The target was a bacterial fluoroacetyl-CoA thioesterase: MVDFARYIPPDASAETQRRVSKAMSVNPPRRPGGEVLSTPALVLVMERTCVRACQRYLPPGFTTVGYHLDVRHLAPLRMGEVVRVRARLEALEGNKLTFQVEAFGPNGQKIGEGIHRRAIIPIKG

The starting nanobody, numbered sequentially along its chain, was: QVQLVESGGGLVQAGGSLRLSCAASGRTDSILGMGWFRQAQGKEREFVATIRWVLGDTYYTNSVKGRFTISRDDATNTVYLQMNSLKPEDTAIYYCAARVRYSTRTPTDPDFYNYWGQGTQVTVSS

Predicted starting complex, target first:
Amino acid sequence: MVDFARYIPPDASAETQRRVSKAMSVNPPRRPGGEVLSTPALVLVMERTCVRACQRYLPPGFTTVGYHLDVRHLAPLRMGEVVRVRARLEALEGNKLTFQVEAFGPNGQKIGEGIHRRAIIPIKG
Amino acid sequence: QVQLVESGGGLVQAGGSLRLSCAASGRTDSILGMGWFRQAQGKEREFVATIRWVLGDTYYTNSVKGRFTISRDDATNTVYLQMNSLKPEDTAIYYCAARVRYSTRTPTDPDFYNYWGQGTQVTVSS
Repeated sequence: MVDFARYIPPDASAETQRRVSKAMSVNPPRRPGGEVLSTPALVLVMERTCVRACQRYLPPGFTTVGYHLDVRHLAPLRMGEVVRVRARLEALEGNKLTFQVEAFGPNGQKIGEGIHRRAIIPIKG
Repeated sequence: QVQLVESGGGLVQAGGSLRLSCAASGRTDSILGMGWFRQAQGKEREFVATIRWVLGDTYYTNSVKGRFTISRDDATNTVYLQMNSLKPEDTAIYYCAARVRYSTRTPTDPDFYNYWGQGTQVTVSS
């Protein structure tokens, strides 16, 4: 088995910023200007940030697939506001990566946090 | 670089309570977890409690389960140890620790942690 610890630094991390678009939003009360970041869209940015934290370090012929998410959506964020997402490697066990992921809105308010796990797999190619 | 400062230690009678605080400063955005260790005179430093920074999962040594509670405050980068039903055997210097990198060691191992505070004395009199 490949020793992935030779490639992935112990402090592997990444940050993503995204402005909340209408496509990323929900408005259940149907109020004018009531659009807020949806939980699925938040989770997608979190997952993509975890990929950014590790992908560039993988040896040739390898990629990752996600298989676990445990996320809390802690506060709303309005359409047009910027979500800042930070992923940090917490564990590497064999071919399994575990990330701590946090999301912040304006003024550093935490709007979400979670754990995401990915498996390193060969591309077969 | 992370700096850790403990406070809240002191003298208390058996059965009493204390709350320890550990404030983190510096590169606090790298913290993955924090914990408490203690060292009684003539003994090795031993694990007390740890908290994962995200989601707040906790783990305790058996002798403090049900009596001590570790918690965190994201806004102030502070971790707390609420110590209830204190016993003379809890007398020790209590050290705060933080980790900022993954490790193959376990959270009960002092080498799991990258930064340490100066310690605060807790004395429980009978």

Every structure, and every gain, loss or tie in binding, was computed rather than measured.

The first mutant swapped the nanobody's Arg101 to Tyr, in CDR3, and predicted binding improved. Arginine had rested against the target's Pro10, while tyrosine covered both Pro10 and Asp11, perhaps because a flat ring suits a proline-rich loop. Other contacts shifted too, including a new backbone hydrogen bond from binder Asp29 to target Arg86. This became the working design.

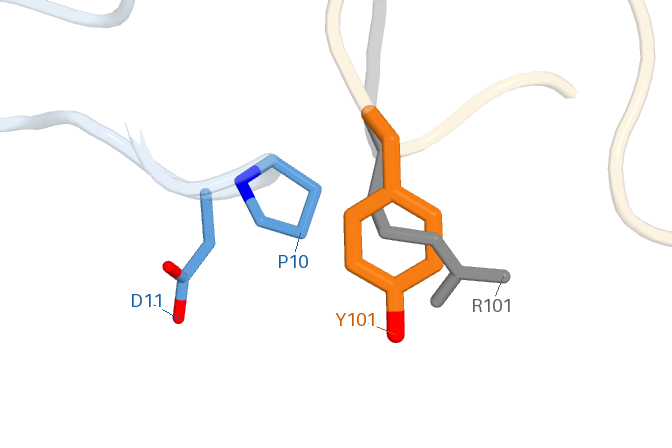
Arg101 to Tyr beside target Pro10 and Asp11, with the old side chain gray, the new one orange and target residues blue. Only one of the repeated predictions is pictured each time, with dashes for its possible hydrogen bonds; only those that persist from model to model count as bonds in the text.

Combining Leu55 to Gly, Tyr101 to Gly and Thr104 to Ser reduced predicted binding. Leu55, in CDR2, had nestled against target Asp70, Arg72 and Glu113 through Ile115, a patch that glycine only grazed. The CDR3 swaps gave up most of their contact with target Pro10, Asp11 and Leu92. Lost packing was the likely cost, though no single swap could be blamed.

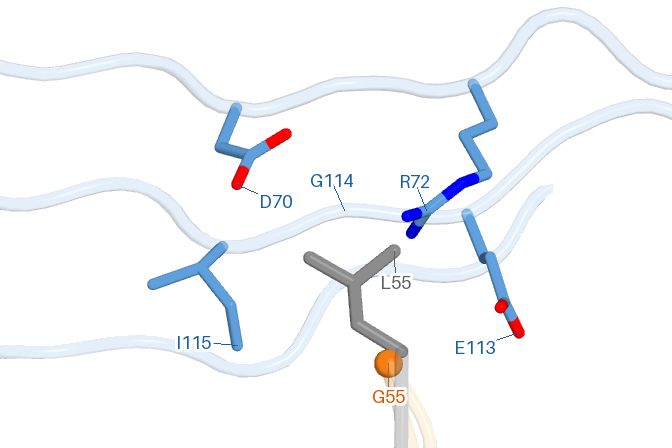
Leu55 to Gly, with target Asp70, Arg72 and Glu113 through Ile115.

With Leu32 to Lys, in CDR1, predicted affinity fell sharply. Leucine had lain against target Arg88, Glu90 and Gln100, whereas the mutant could not be placed reliably. A positive charge may be unwelcome so close to Arg88.

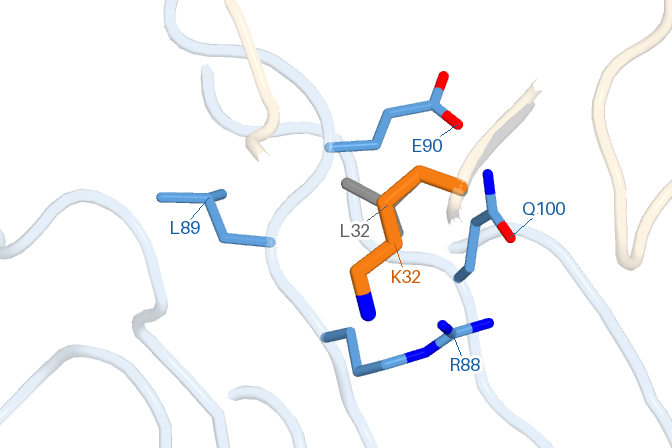
Leu32 to Lys, overlaid on the earlier pose near target Arg88, Glu90 and Gln100.

A mutant carrying Asp29 to Glu, Arg99 to Tyr and Tyr101 to Arg ranked far lower. Asp29 had hydrogen-bonded through its backbone to target Arg86 and Arg88, and Arg99 had bonded to the backbone of target Glu90. The third swap removed the ring from target Pro10 and Asp11. With no dependable structure, the three effects could not be separated.

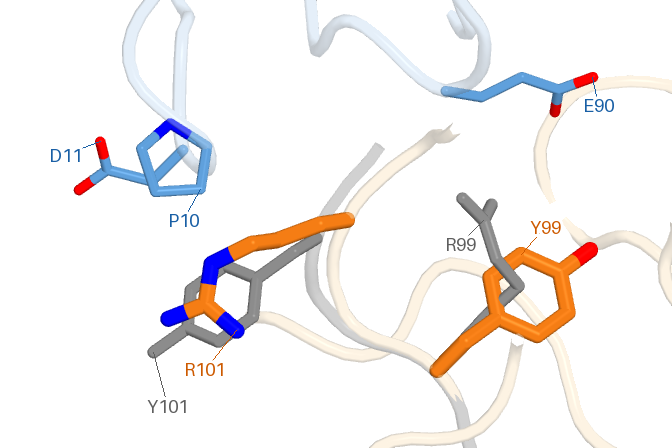
Tyr101 to Arg and Arg99 to Tyr, overlaid on the earlier pose near target Pro10, Asp11 and Glu90.

Arg52 to Ser, in CDR2, was predicted to diminish binding greatly. The arginine had formed a salt bridge with target Glu90 and leaned on Gln100 and Ile115, despite the target's Arg117 nearby. Serine left the binding mode uncertain, probably because it offered neither the charge nor the reach.

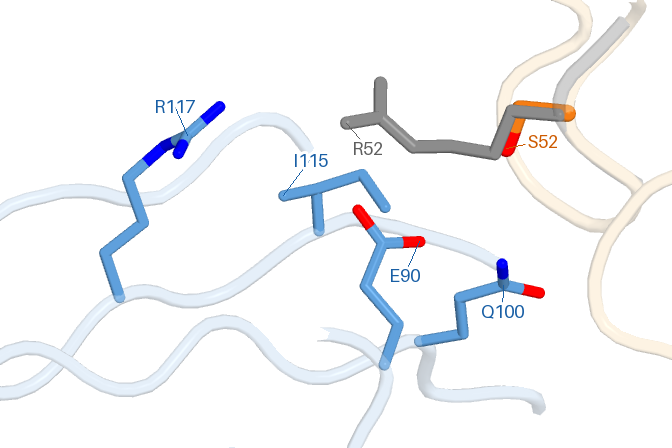
Arg52 to Ser, overlaid on the earlier pose near target Glu90, Gln100, Ile115 and Arg117.

Together, Asp29 to Gly, Leu32 to Val and Tyr101 to Ser made a much poorer predicted binder, with no clear docking position. Smaller side chains may have weakened the packing at target Arg88, Gln100 and Pro10, while glycine may have loosened CDR1.

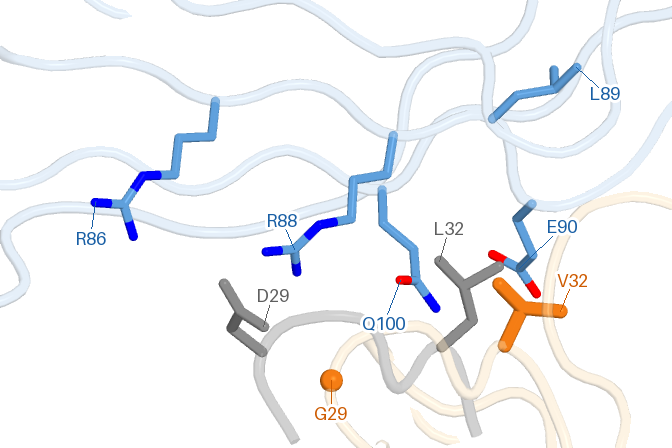
Leu32 to Val and Asp29 to Gly, with target Arg86, Arg88 and Gln100.

Next came Leu32 to Asp, Leu55 to Asn and Tyr102 to Phe, and predicted binding was greatly reduced. The leucines that had met target Gln100 and Ile115 became polar, and position 102 lost the hydroxyl that presumably made its bond to the backbone of target Ile8. Any of these could have mattered, and the new contacts were too uncertain to read.

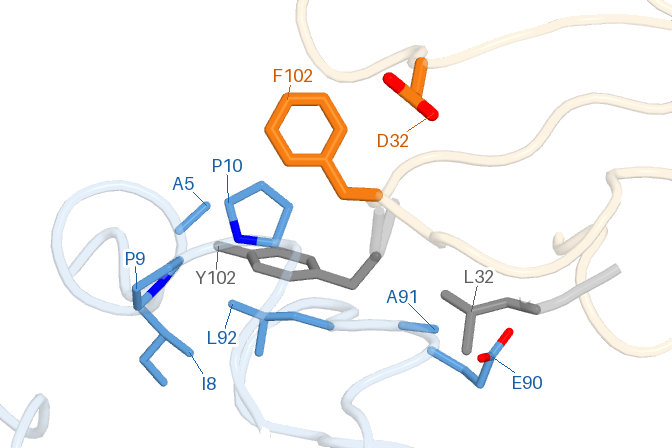
Tyr102 to Phe and Leu32 to Asp, with target Ile8, Pro10, Glu90 and Leu92.

Leu32 to Tyr, on its own, ranked far lower and yielded no trustworthy complex. The space by target Arg88 and Gln100 seemed to suit leucine better than a large ring with a polar tip.

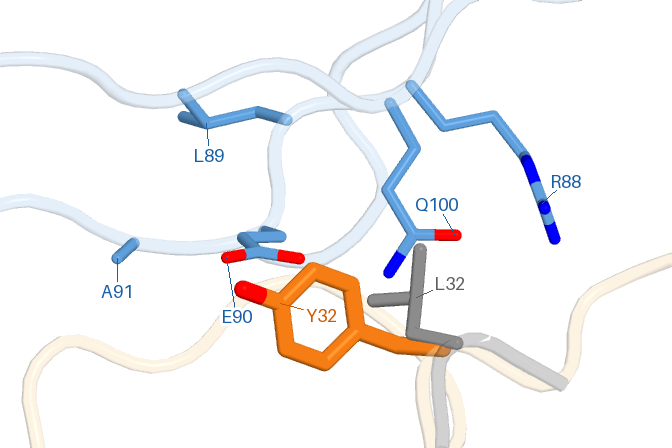
Leu32 to Tyr, overlaid on the earlier pose near target Arg88, Glu90 and Gln100.

Predicted affinity rose with Pro107 to Phe, in CDR3. Neither residue touched the target consistently, and binder Arg99 lost its hydrogen bond to the backbone of target Glu90, so the contacts did not explain the gain. Phe107 joined Tyr101 in the working design.

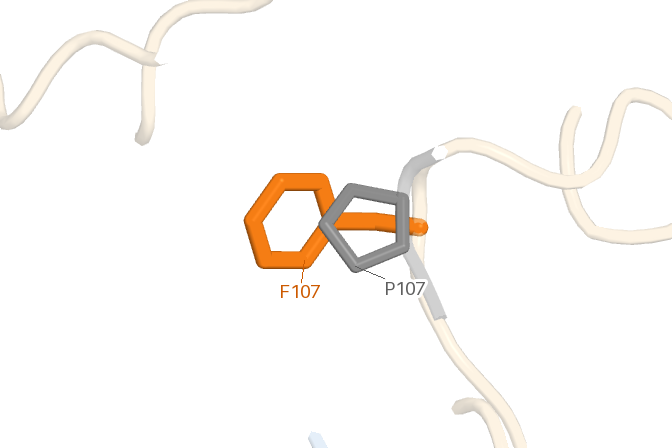
Pro107 to Phe, with no target residue close enough to draw.

Trp53 to Lys, Arg99 to Lys and Thr106 to Pro were jointly predicted to boost binding. In CDR2, tryptophan had only brushed target Arg88 and Gln100, whereas Lys53 made a salt bridge with target Glu102, though it also sat near the target's positive Arg86, Arg88 and Lys110. In CDR3, Lys99 traded arginine's salt bridge with target Glu90 for packing against that residue and a hydrogen bond to its backbone. Position 106 made no lasting contact either way. The new charge pair may have helped, but the credit belonged to the set, and all three swaps entered the working design.

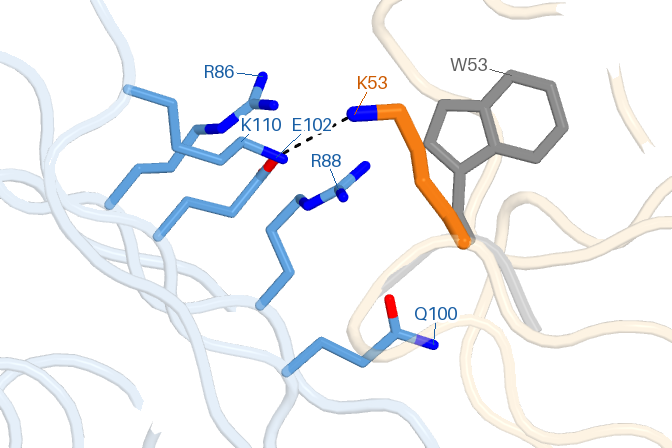
Trp53 to Lys, with target Arg86, Arg88, Gln100, Glu102 and Lys110.

After Ile31 to Ser, Leu55 to Phe and Lys99 to Arg, predicted affinity fell steeply, and no convincing complex emerged. Ile31 had used its backbone to bond to target Arg88, and arginine had been tolerated at position 99 before. Phenylalanine may have crowded leucine's patch around target Gly114, but it was never tested alone.

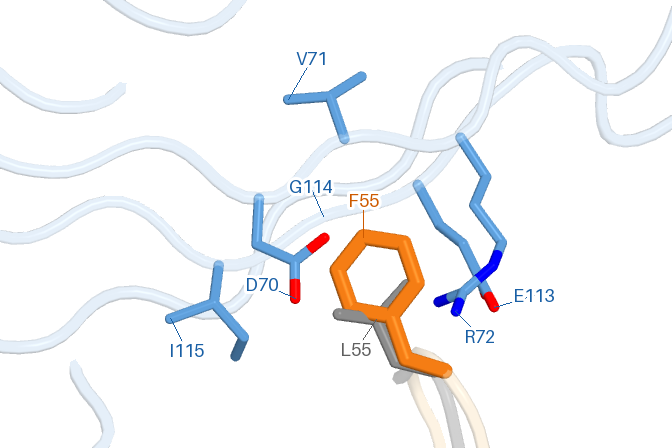
Leu55 to Phe, overlaid on the earlier pose near target Asp70, Arg72 and Glu113 through Ile115.

Leu32 to Phe gave a poorer predicted binder. The ring kept leucine's contacts with target Arg88 and Gln100 and added Leu89 and Glu90, but binder Asp29 lost its backbone bond to Arg88. The extra bulk may have nudged CDR1 out of place, so touching more of the target did not mean fitting it better.

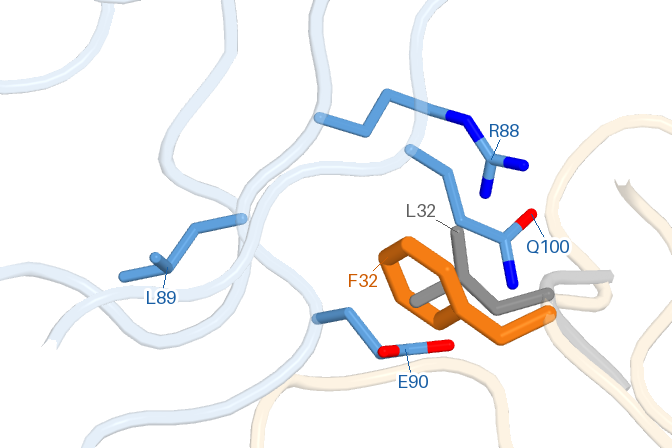
Leu32 to Phe, with target Arg88, Leu89, Glu90 and Gln100.

The combination of Asp29 to Glu, Lys99 to Arg and Tyr102 to Ile ranked far lower. Tyr102 had spanned two target segments, Ile8 through Pro10 and the strand carrying Leu89, Glu90 and Leu92. Isoleucine might not bridge them as well, although the companion swaps and an unreliable structure left the cause open.

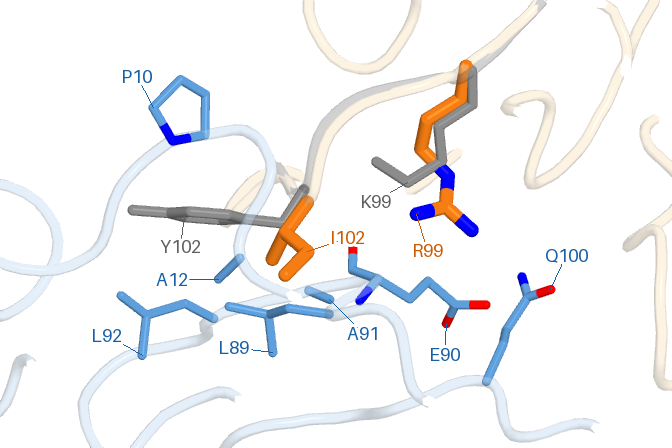
Tyr102 to Ile and Lys99 to Arg, overlaid on the earlier pose near target Pro10, Glu90 and Leu92.

Tyr102 to Trp left predicted binding essentially unchanged. Tryptophan kept the same packing partners and the backbone bond with target Pro10, reached Ala5 as well, and hydrogen-bonded to the backbone of Pro9 instead of Ile8. One hydrogen-bonding aromatic apparently stood in for another. The working design kept tyrosine.

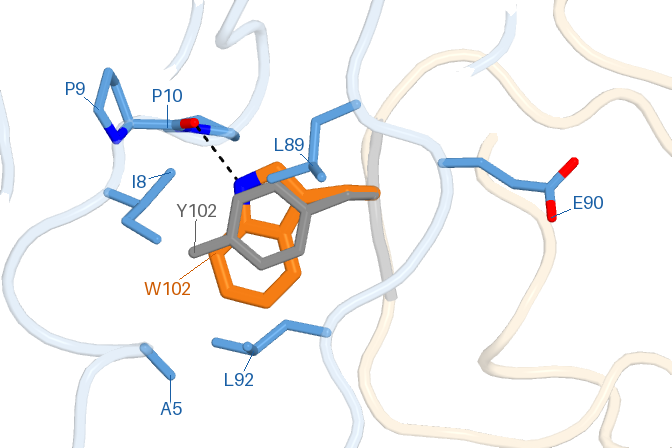
Tyr102 to Trp, with target Ala5, Ile8, Pro9, Pro10 and Leu92.

Val54 to Thr, Tyr102 to His and Thr104 to Ile reduced predicted binding severely and left the nanobody's placement in doubt. Val54 had sat against target Gln100, Glu102, Glu113 and Ile115, while Thr104 had only skimmed Ala5 and Leu92. Added polarity at 54 or a smaller ring at 102 could have been responsible, as could added bulk at 104.

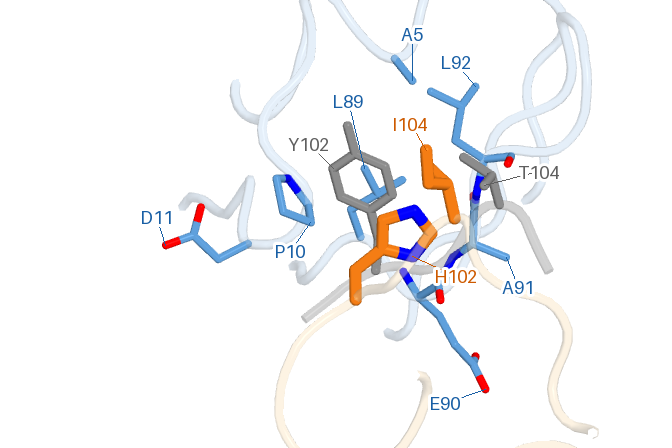
Tyr102 to His and Thr104 to Ile, with target Ala5, Pro10, Glu90 and Leu92.

With Asp29 to Ser, predicted affinity stayed about level. The hydrogen bonds to target Arg86 and Arg88 survived, presumably because they came from the binder's backbone rather than its side chain. Aspartate stayed in the working design.

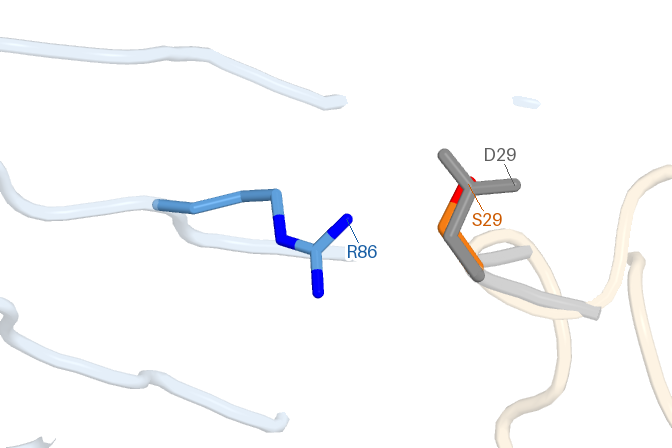
Asp29 to Ser, with target Arg86.

The best design overall carried Trp53 to Lys, Arg99 to Lys, Arg101 to Tyr, Thr106 to Pro and Pro107 to Phe. It ranked far higher than the starting nanobody, and its interface was modelled with confidence.

Its sequence was: QVQLVESGGGLVQAGGSLRLSCAASGRTDSILGMGWFRQAQGKEREFVATIRKVLGDTYYTNSVKGRFTISRDDATNTVYLQMNSLKPEDTAIYYCAAKVYYSTRPFTDPDFYNYWGQGTQVTVSS

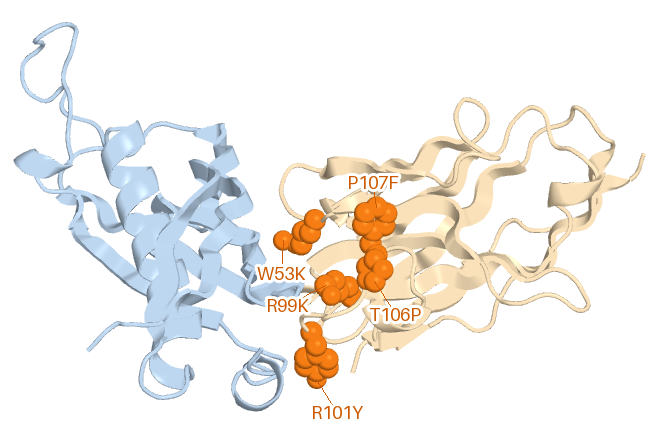
The whole final complex, with the target pale blue, the binder pale orange and side chains that differ from the start as orange spheres.

Against this target, the predictions favored a CDR1 whose backbone at positions 29 to 31 bonded to target Arg86 and Arg88, followed by a compact, nonpolar leucine at 32. In CDR2, they favored Arg52 paired with target Glu90, and the best design also set Lys53 against target Glu102 and the aliphatic Val54 and Leu55 against Glu113 and Ile115. In CDR3, they favored tyrosine at 101 and either tyrosine or tryptophan at 102, around target Pro10. Lys99, at target Glu90, and Pro106 were supported only as a group with Lys53, while Phe107 helped without steady contact. The clearest things to avoid were lysine or an aromatic ring at 32 and serine at 52. Replacing Leu55 or shrinking Tyr102 also looked risky, though those swaps were only tried alongside others.